# Mutations in a minibinder against a Pseudonocardia transposase domain protein

The site on the target, a Pseudonocardia transposase IS111A/IS1328/IS1533 N-terminal domain-containing protein, posed a problem of mixed chemistry. Its strands presented small and aromatic side chains alongside exposed backbone, with charged residues nearby. A binder had to cover the nonpolar surface while compensating polar groups for the water they lost.

Target sequence: MVDVATHAGERTFEVVAWLSERHLVLYVPEIEAATTAAAMPDAEDAARSLIVDLTGLDPAAVRCEIRLGRARGGLGGPPLPAV

Starting sequence of the 94-residue minibinder: SYEEDARELERLVDQDIETLVKSGEVFERIRRIIEKYPDDEEAMIVLMRIINKLYRRVRRAAKRSPRARRFFERLKAFQREFFRMFMRNFFEVD

Predicted complex (target, then binder):
């Protein structure tokens, strides 16, 4: 367990990621907003920036837990997901 | 094209903040783009970027302008509807 007692104001946001044909889309359910990133290594920074921009929280207070969205056998599918 | 429509919308979003928040023109323009390109993922991603910019600008102004604060309340509701539609159409099924 990480001791975070010195980070009392820290907030953790769930981030759901999925790959479209040309974008990695990052959705943050708690603020009901999304952004894109070039690739998974960029995802946390992109999501953090979105959260900071929309909430005004201190960037140091934002943690992201990034999870892949539901697999559909290919995220390059039509605008409405098929399963 | 959605690119031309998006450039026009972005010009509206880039106006002086007090001009921007005087009317609902930006919301009507966004609705028109959604109606014109309802199944176009790229158009919706471009709209997403512009809406996030709009949100950031208005949230900052709402700290010091009552008119911007009132506009921000409308914008919050609009943004939630947009992203719920976006995610339902492009990300998840029931």
């Amino acid at each position: 367990m990480v001791d975070v007692a010195t980070h009392a104001g820290e907030r953790t946001f769930e981030v759901v990621a999925w790959l479209s044909e040309r974008h990695l889309v990052l959705y943050v359910p708690e603020i009901e907003a999304a952004t894109t990133a070039a690739a998974m290594p960029d995802a946390e920074d992109a999501a953090r920036s979105l959260i900071v921009d929309l909430t005004g929280l201190d960037p140091a207070a934002v943690r992201c837990e990034i999870r892949l969205g539901r697999a559909r056998g290919g995220l390059g599918g039509p605008p409405l997901p098929a399963v | 094209s959605y690119e031309e429509d998006a450039r026009e919308l972005e010009r509206l979003v880039d106006q002086d903040i007090e001009t921007l928040v005087k009317s609902g023109e930006v919301f009507e323009r966004i609705r028109r783009i959604i109606e014109k390109y309802p199944d176009d993922e790229e158009a919706m991603i471009v709209l997403m970027r512009i809406i996030n910019k709009l949100y950031r600008r208005v949230r900052r102004a709402a700290k010091r302008s009552p008119r911007a604060r009132r506009f921000f309340e409308r914008l919050k509701a609009f943004q939630r509807e947009f992203f719920r539609m976006f995610m339902r159409n492009f990300f998840e099924v029931d």

All structures were computed, and the effects on binding are predictions that have not been tested by experiment. Each round mutated the template, meaning the best design up to that point.

1. R80W replaced an arginine in binder helix 5 that lay against target E32 and formed a salt bridge with it. Predicted affinity was much lower, and the starting design remained the template. The mutant could not be placed reliably on the target, so its contacts were unknown. Losing the charge pair and adding a bulky ring may both have contributed.

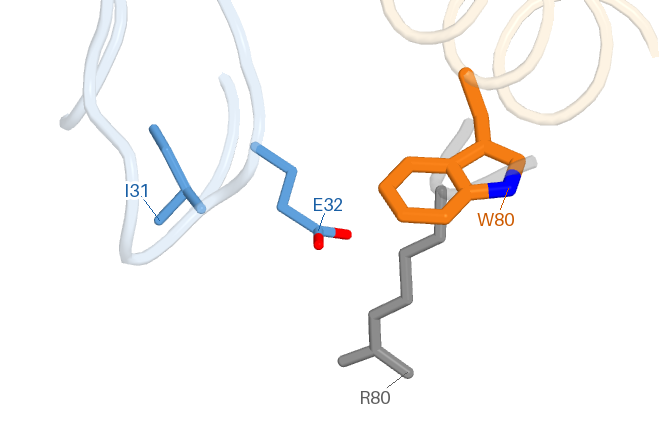
R80W near target I31 and E32, with the old side chain gray, the new one orange and target residues blue. In every panel, a dashed line is a polar contact in that particular model; the text counts only contacts that most of the models share.

2. L9A shortened a leucine in binder helix 1 that had no consistent contact with the target. Predicted affinity was essentially unchanged, and the mutation was not kept. Alanine also made no lasting contact, as expected for a position outside the interface.

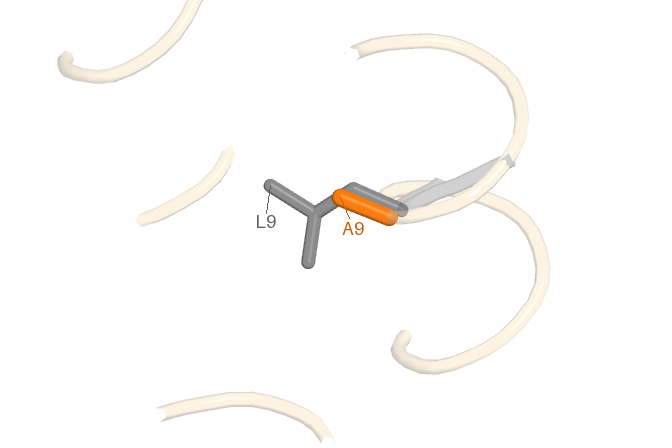
L9A, with the old binder overlaid on the new pose and no target residue near enough to draw.

3. R56K exchanged an arginine in binder helix 4 that rested against target D53 in a salt bridge. The mutation was predicted to stabilize the complex and entered the template. Lysine preserved both the packing and the charge pair, so the contacts did not explain the gain.

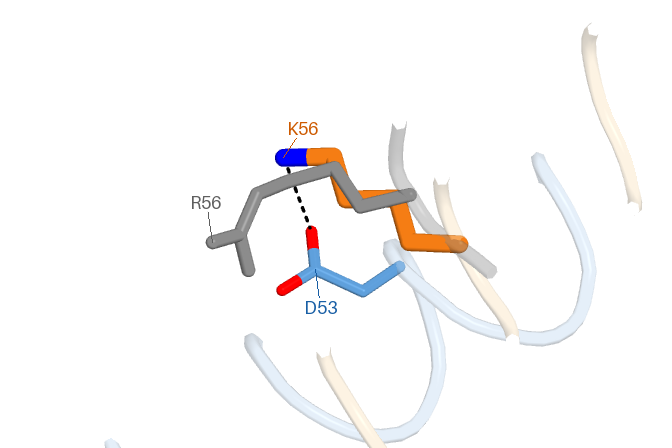
R56K beside target D53.

4. R59Y replaced a helix 4 arginine that hydrogen-bonded to the backbone of target D53 and L54 and leaned on L54. Predicted affinity was lower, so arginine stayed. Tyrosine only grazed target D53 and G56, and contacts elsewhere were both gained and lost. Its rigid ring probably could not reach the backbone carbonyls as the flexible arginine had.

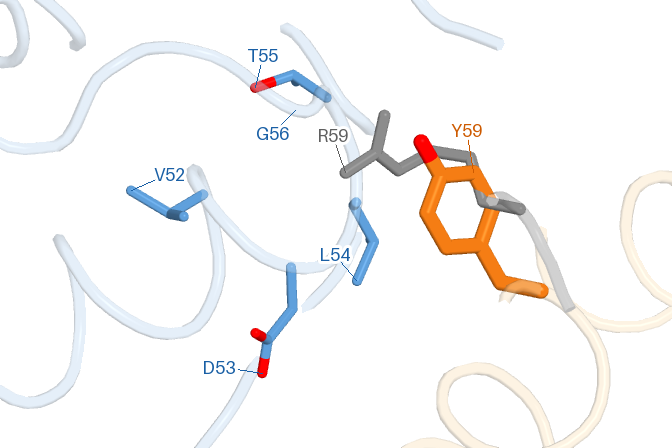
R59Y with target residues V52 through G56.

5. E42L and Q79Y were made together. Binder E42, in helix 4, had formed a salt bridge with target R22 and both touched and hydrogen-bonded to target H23. Binder Q79, in helix 5, had hydrogen-bonded to the backbone of target I31 and E32. The pair was predicted to destabilize the complex greatly and was discarded. In a shifted pose, L42 hardly reached target R22 and H23, while Y79 lay against target A33 and L54. Lost polar contacts were a plausible cause, but this round could not apportion the effect.

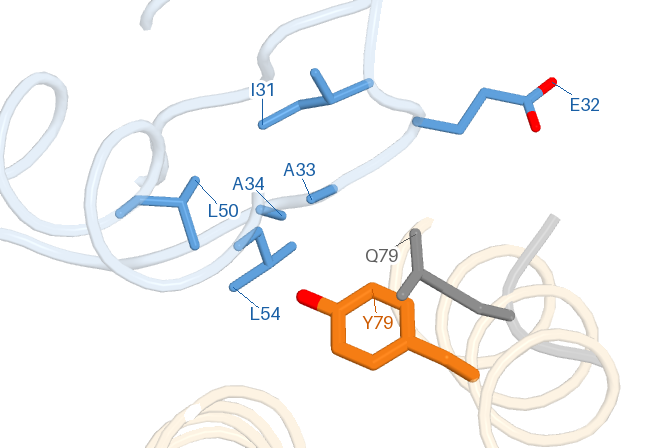
Q79Y, one of the paired mutations, with target I31 through A34, L50 and L54.

6. E41L and M87V changed a helix 4 glutamate that hydrogen-bonded to target S20 and a helix 5 methionine that contacted target Y27. The double mutant had lower predicted affinity and was set aside. The binder moved, leaving L41 only brushing target S20 and V87 against target W18 and Y27. Either the missing hydrogen bond or the shorter, branched valine could have been responsible.

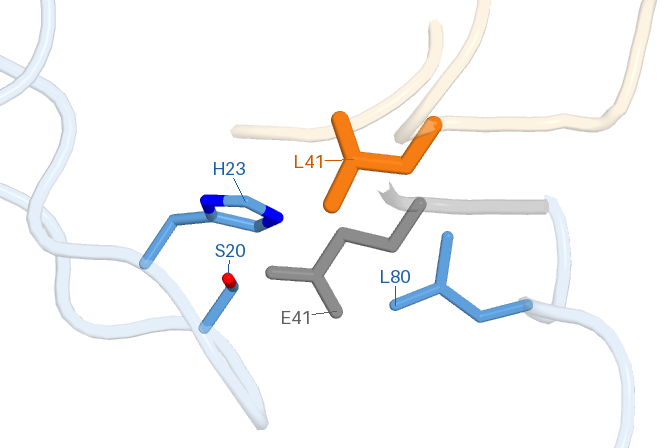
E41L, one of the paired mutations, with target S20, H23 and L80.

7. Q79Y alone replaced the glutamine that bonded to the backbone of target I31 and E32. It was predicted to destabilize the complex, and the template was unchanged. Tyrosine contacted target A33, the pose shifted, and binder E41 lost its bond to target S20. In this background, the ring's packing apparently did not repay the lost hydrogen bonds.

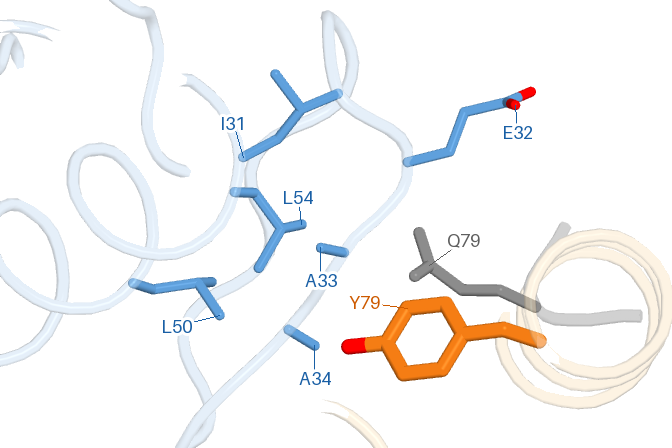
Q79Y with target I31 through A34, L50 and L54.

8. E42M removed the glutamate that paired with target R22 and hydrogen-bonded to target H23. Predicted affinity fell, and glutamate was retained. Methionine still lay against H23 in an altered pose but made neither polar interaction, suggesting that nonpolar contact was a poor substitute for a carboxylate at this target loop.

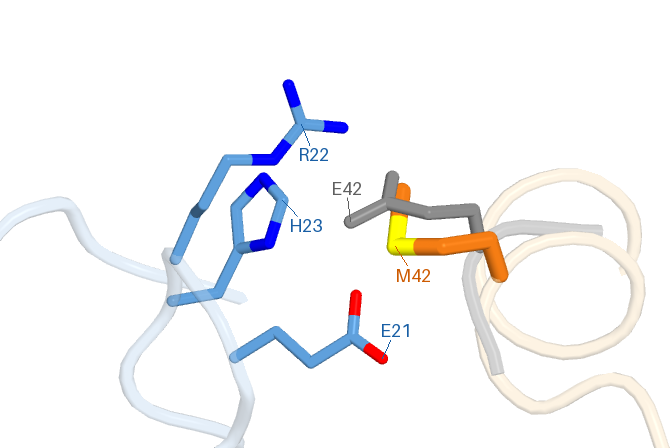
E42M beside target E21, R22 and H23.

9. D94S changed the binder's last residue, which sat in a loop without persistent target contact. There was no appreciable change in predicted affinity, and the mutation was not adopted. Although the pose moved, serine likewise found no regular partner, so this terminus probably contributed little.

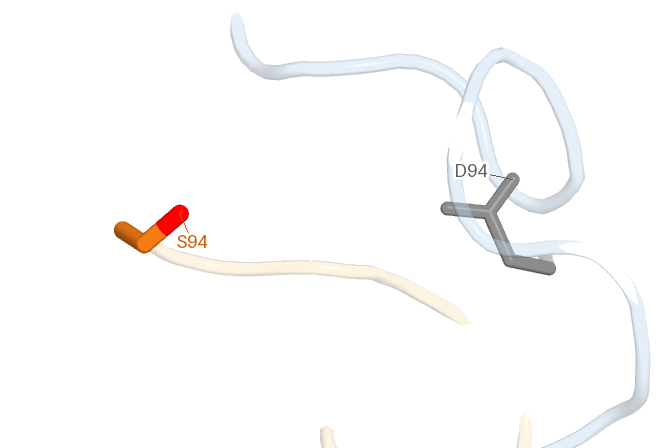
D94S, with the old binder overlaid on the new pose and no target residue near enough to draw.

10. R80M put an uncharged, flexible side chain in place of the arginine paired with target E32. A less stable complex was predicted, so arginine remained. Methionine kept contact with E32, but the salt bridge disappeared and the binder shifted. Together with round 1, this suggested that the position needed positive charge as well as a suitable shape.

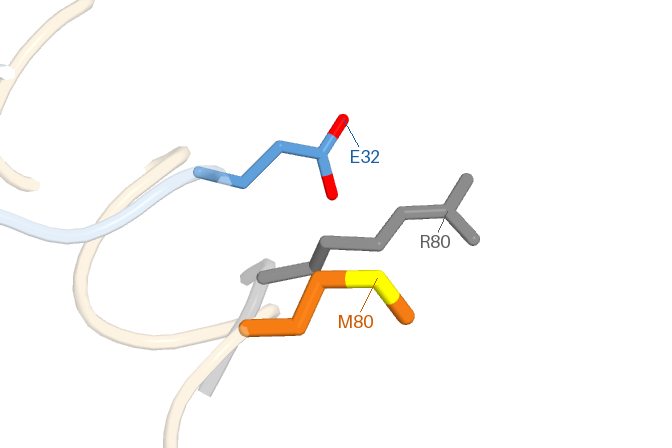
R80M beside target E32.

11. M87F introduced an aromatic ring where methionine had touched target Y27. Predicted affinity was lower, and the template stood. Phenylalanine reached target W18, V25, Y27 and A34. The binder repositioned, with its F90 and F91 gaining aromatic partners and its F86 losing target V25. The broader contact may have come at the expense of the fit elsewhere.

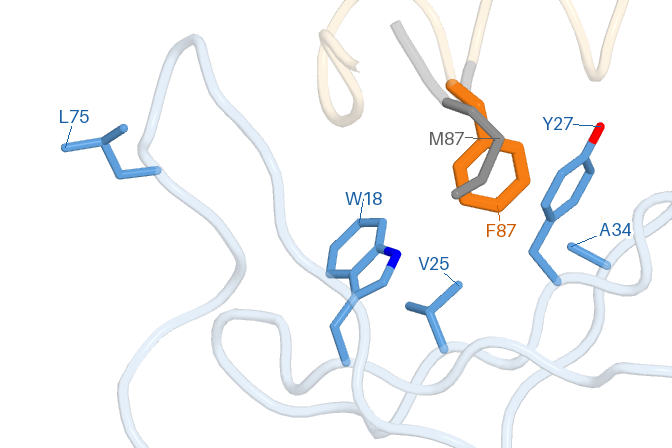
M87F among target W18, V25, Y27, A34 and L75.

12. E42D shortened the acidic side chain that engaged target R22 and H23. The complex was predicted to be about as stable as before, and the template kept glutamate. Aspartate no longer packed against H23 but preserved the salt bridge and hydrogen bond. Compared with E42M, this implied that the carboxylate mattered more than side-chain length.

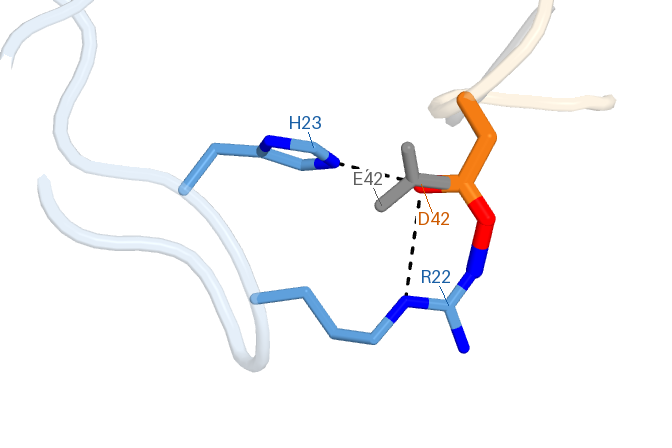
E42D beside target R22 and H23.

13. R88W replaced a helix 5 arginine that only skimmed target R72 and P79. Predicted affinity stayed about level, and the mutation was dropped. Tryptophan established no lasting target contact, while binder F86 lost touch with target V25. The position was probably too peripheral for a large ring to help.

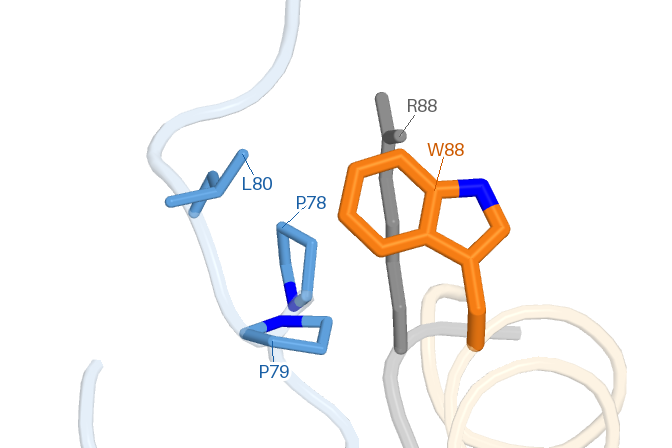
R88W near target P78, P79 and L80.

14. K56R and F83E altered the lysine paired with target D53 and a helix 5 phenylalanine that covered target E32, A33 and A34. Predicted affinity was far lower, and neither mutation was kept. No dependable pose emerged from which to read contacts. Because K56R merely restored the starting residue, F83E was the likelier main cause, perhaps by placing a negative charge on a largely nonpolar patch beside target E32.

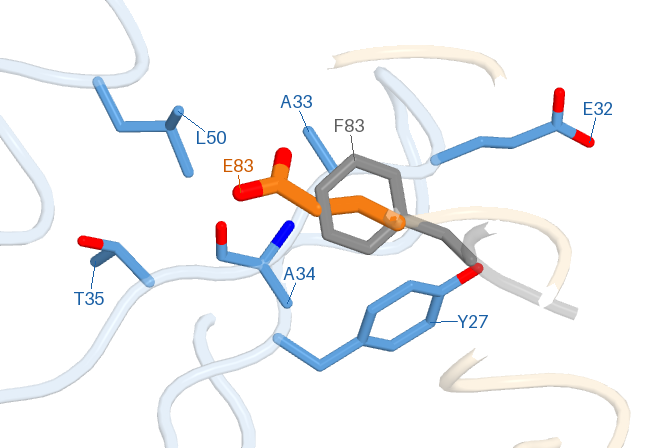
F83E, one of the paired mutations, with target Y27, E32 through T35 and L50.

15. M48L and Q79Y changed a helix 4 methionine lying across target A34, T35 and T36 and the glutamine bonded to the backbone of target I31 and E32. Together they were predicted to stabilize the complex, and both joined the template. L48 contacted target A34 and T35, and Y79 rested on target A33 and L54. Binder F83 gained contact with target Y27, while binder R80 lost its packing against target E32. Since Q79Y alone had been unfavorable on the same template, leucine may have let the tyrosine settle without displacing the binder. M48L was not tested alone, however, so it might also have been beneficial independently.

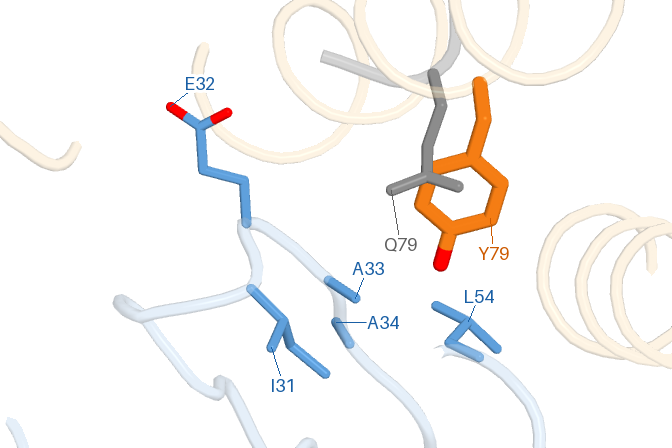
Q79Y, one of the paired mutations, with target I31 through A34 and L54.

16. F83V reduced the phenylalanine that now spanned target Y27, E32, A33 and A34. Predicted affinity was higher, and the mutant became the template. Valine retained contact with target Y27 and A33. Binder Y79 gained a hydrogen bond to the backbone of target A34, and binder R59 and R80 gained packing against target L54 and E32, respectively. A smaller side chain that remained nonpolar probably allowed its neighbors a closer approach.

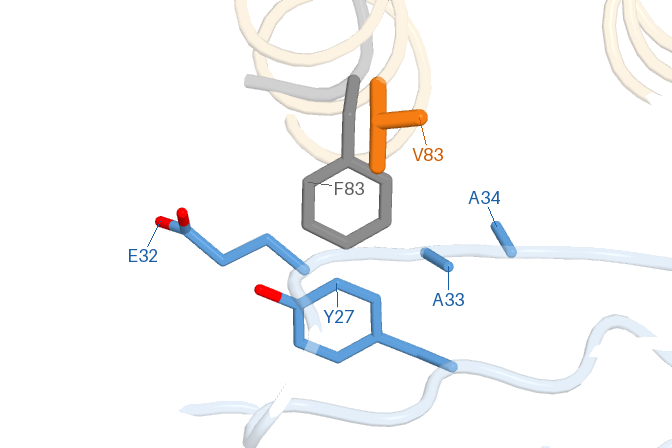
F83V with target Y27, E32, A33 and A34.

The best design overall carried M48L, R56K, Q79Y and F83V. Its predicted affinity was much higher than that of the starting design, and its interface was modeled with confidence.

Final sequence: SYEEDARELERLVDQDIETLVKSGEVFERIRRIIEKYPDDEEAMIVLLRIINKLYKRVRRAAKRSPRARRFFERLKAFYREFVRMFMRNFFEVD

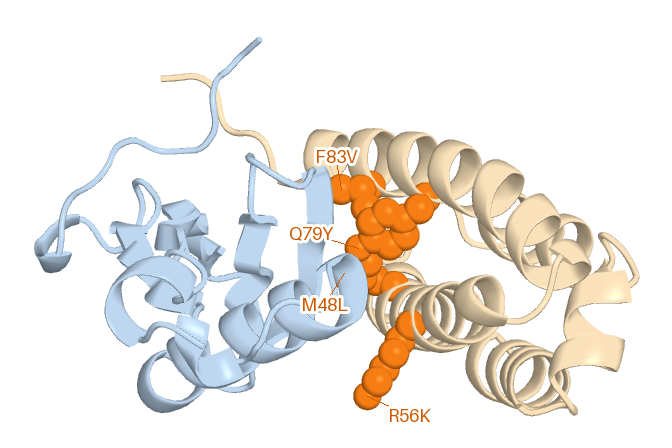
The final complex, with the target pale blue, the binder pale orange and side chains that differ from the start as orange spheres.

Overall, the predictions favored a nonpolar center on binder helices 4 and 5, bordered by polar contacts. At the center, they preferred L48 together with Y79, and valine at binder position 83, over target A33 to T35 and Y27. Binder N52 and Y79 hydrogen-bonded to the backbone of target A34, while binder F86, M87 and F90 covered target V25 and Y27, although N52, F86 and F90 were never varied.

Around the border, the predictions favored lysine at binder position 56 for target D53, arginine at 80 for target E32, and arginine at 59 for the backbone of target D53. Either acidic residue suited position 42, opposite target R22 and H23, though the final model retained only the H23 interactions. They disfavored replacing the charged residues at 42, 59 or 80 with hydrophobic or aromatic ones, enlarging position 87 to phenylalanine, introducing Y79 without L48 and, most likely, placing an acid at position 83.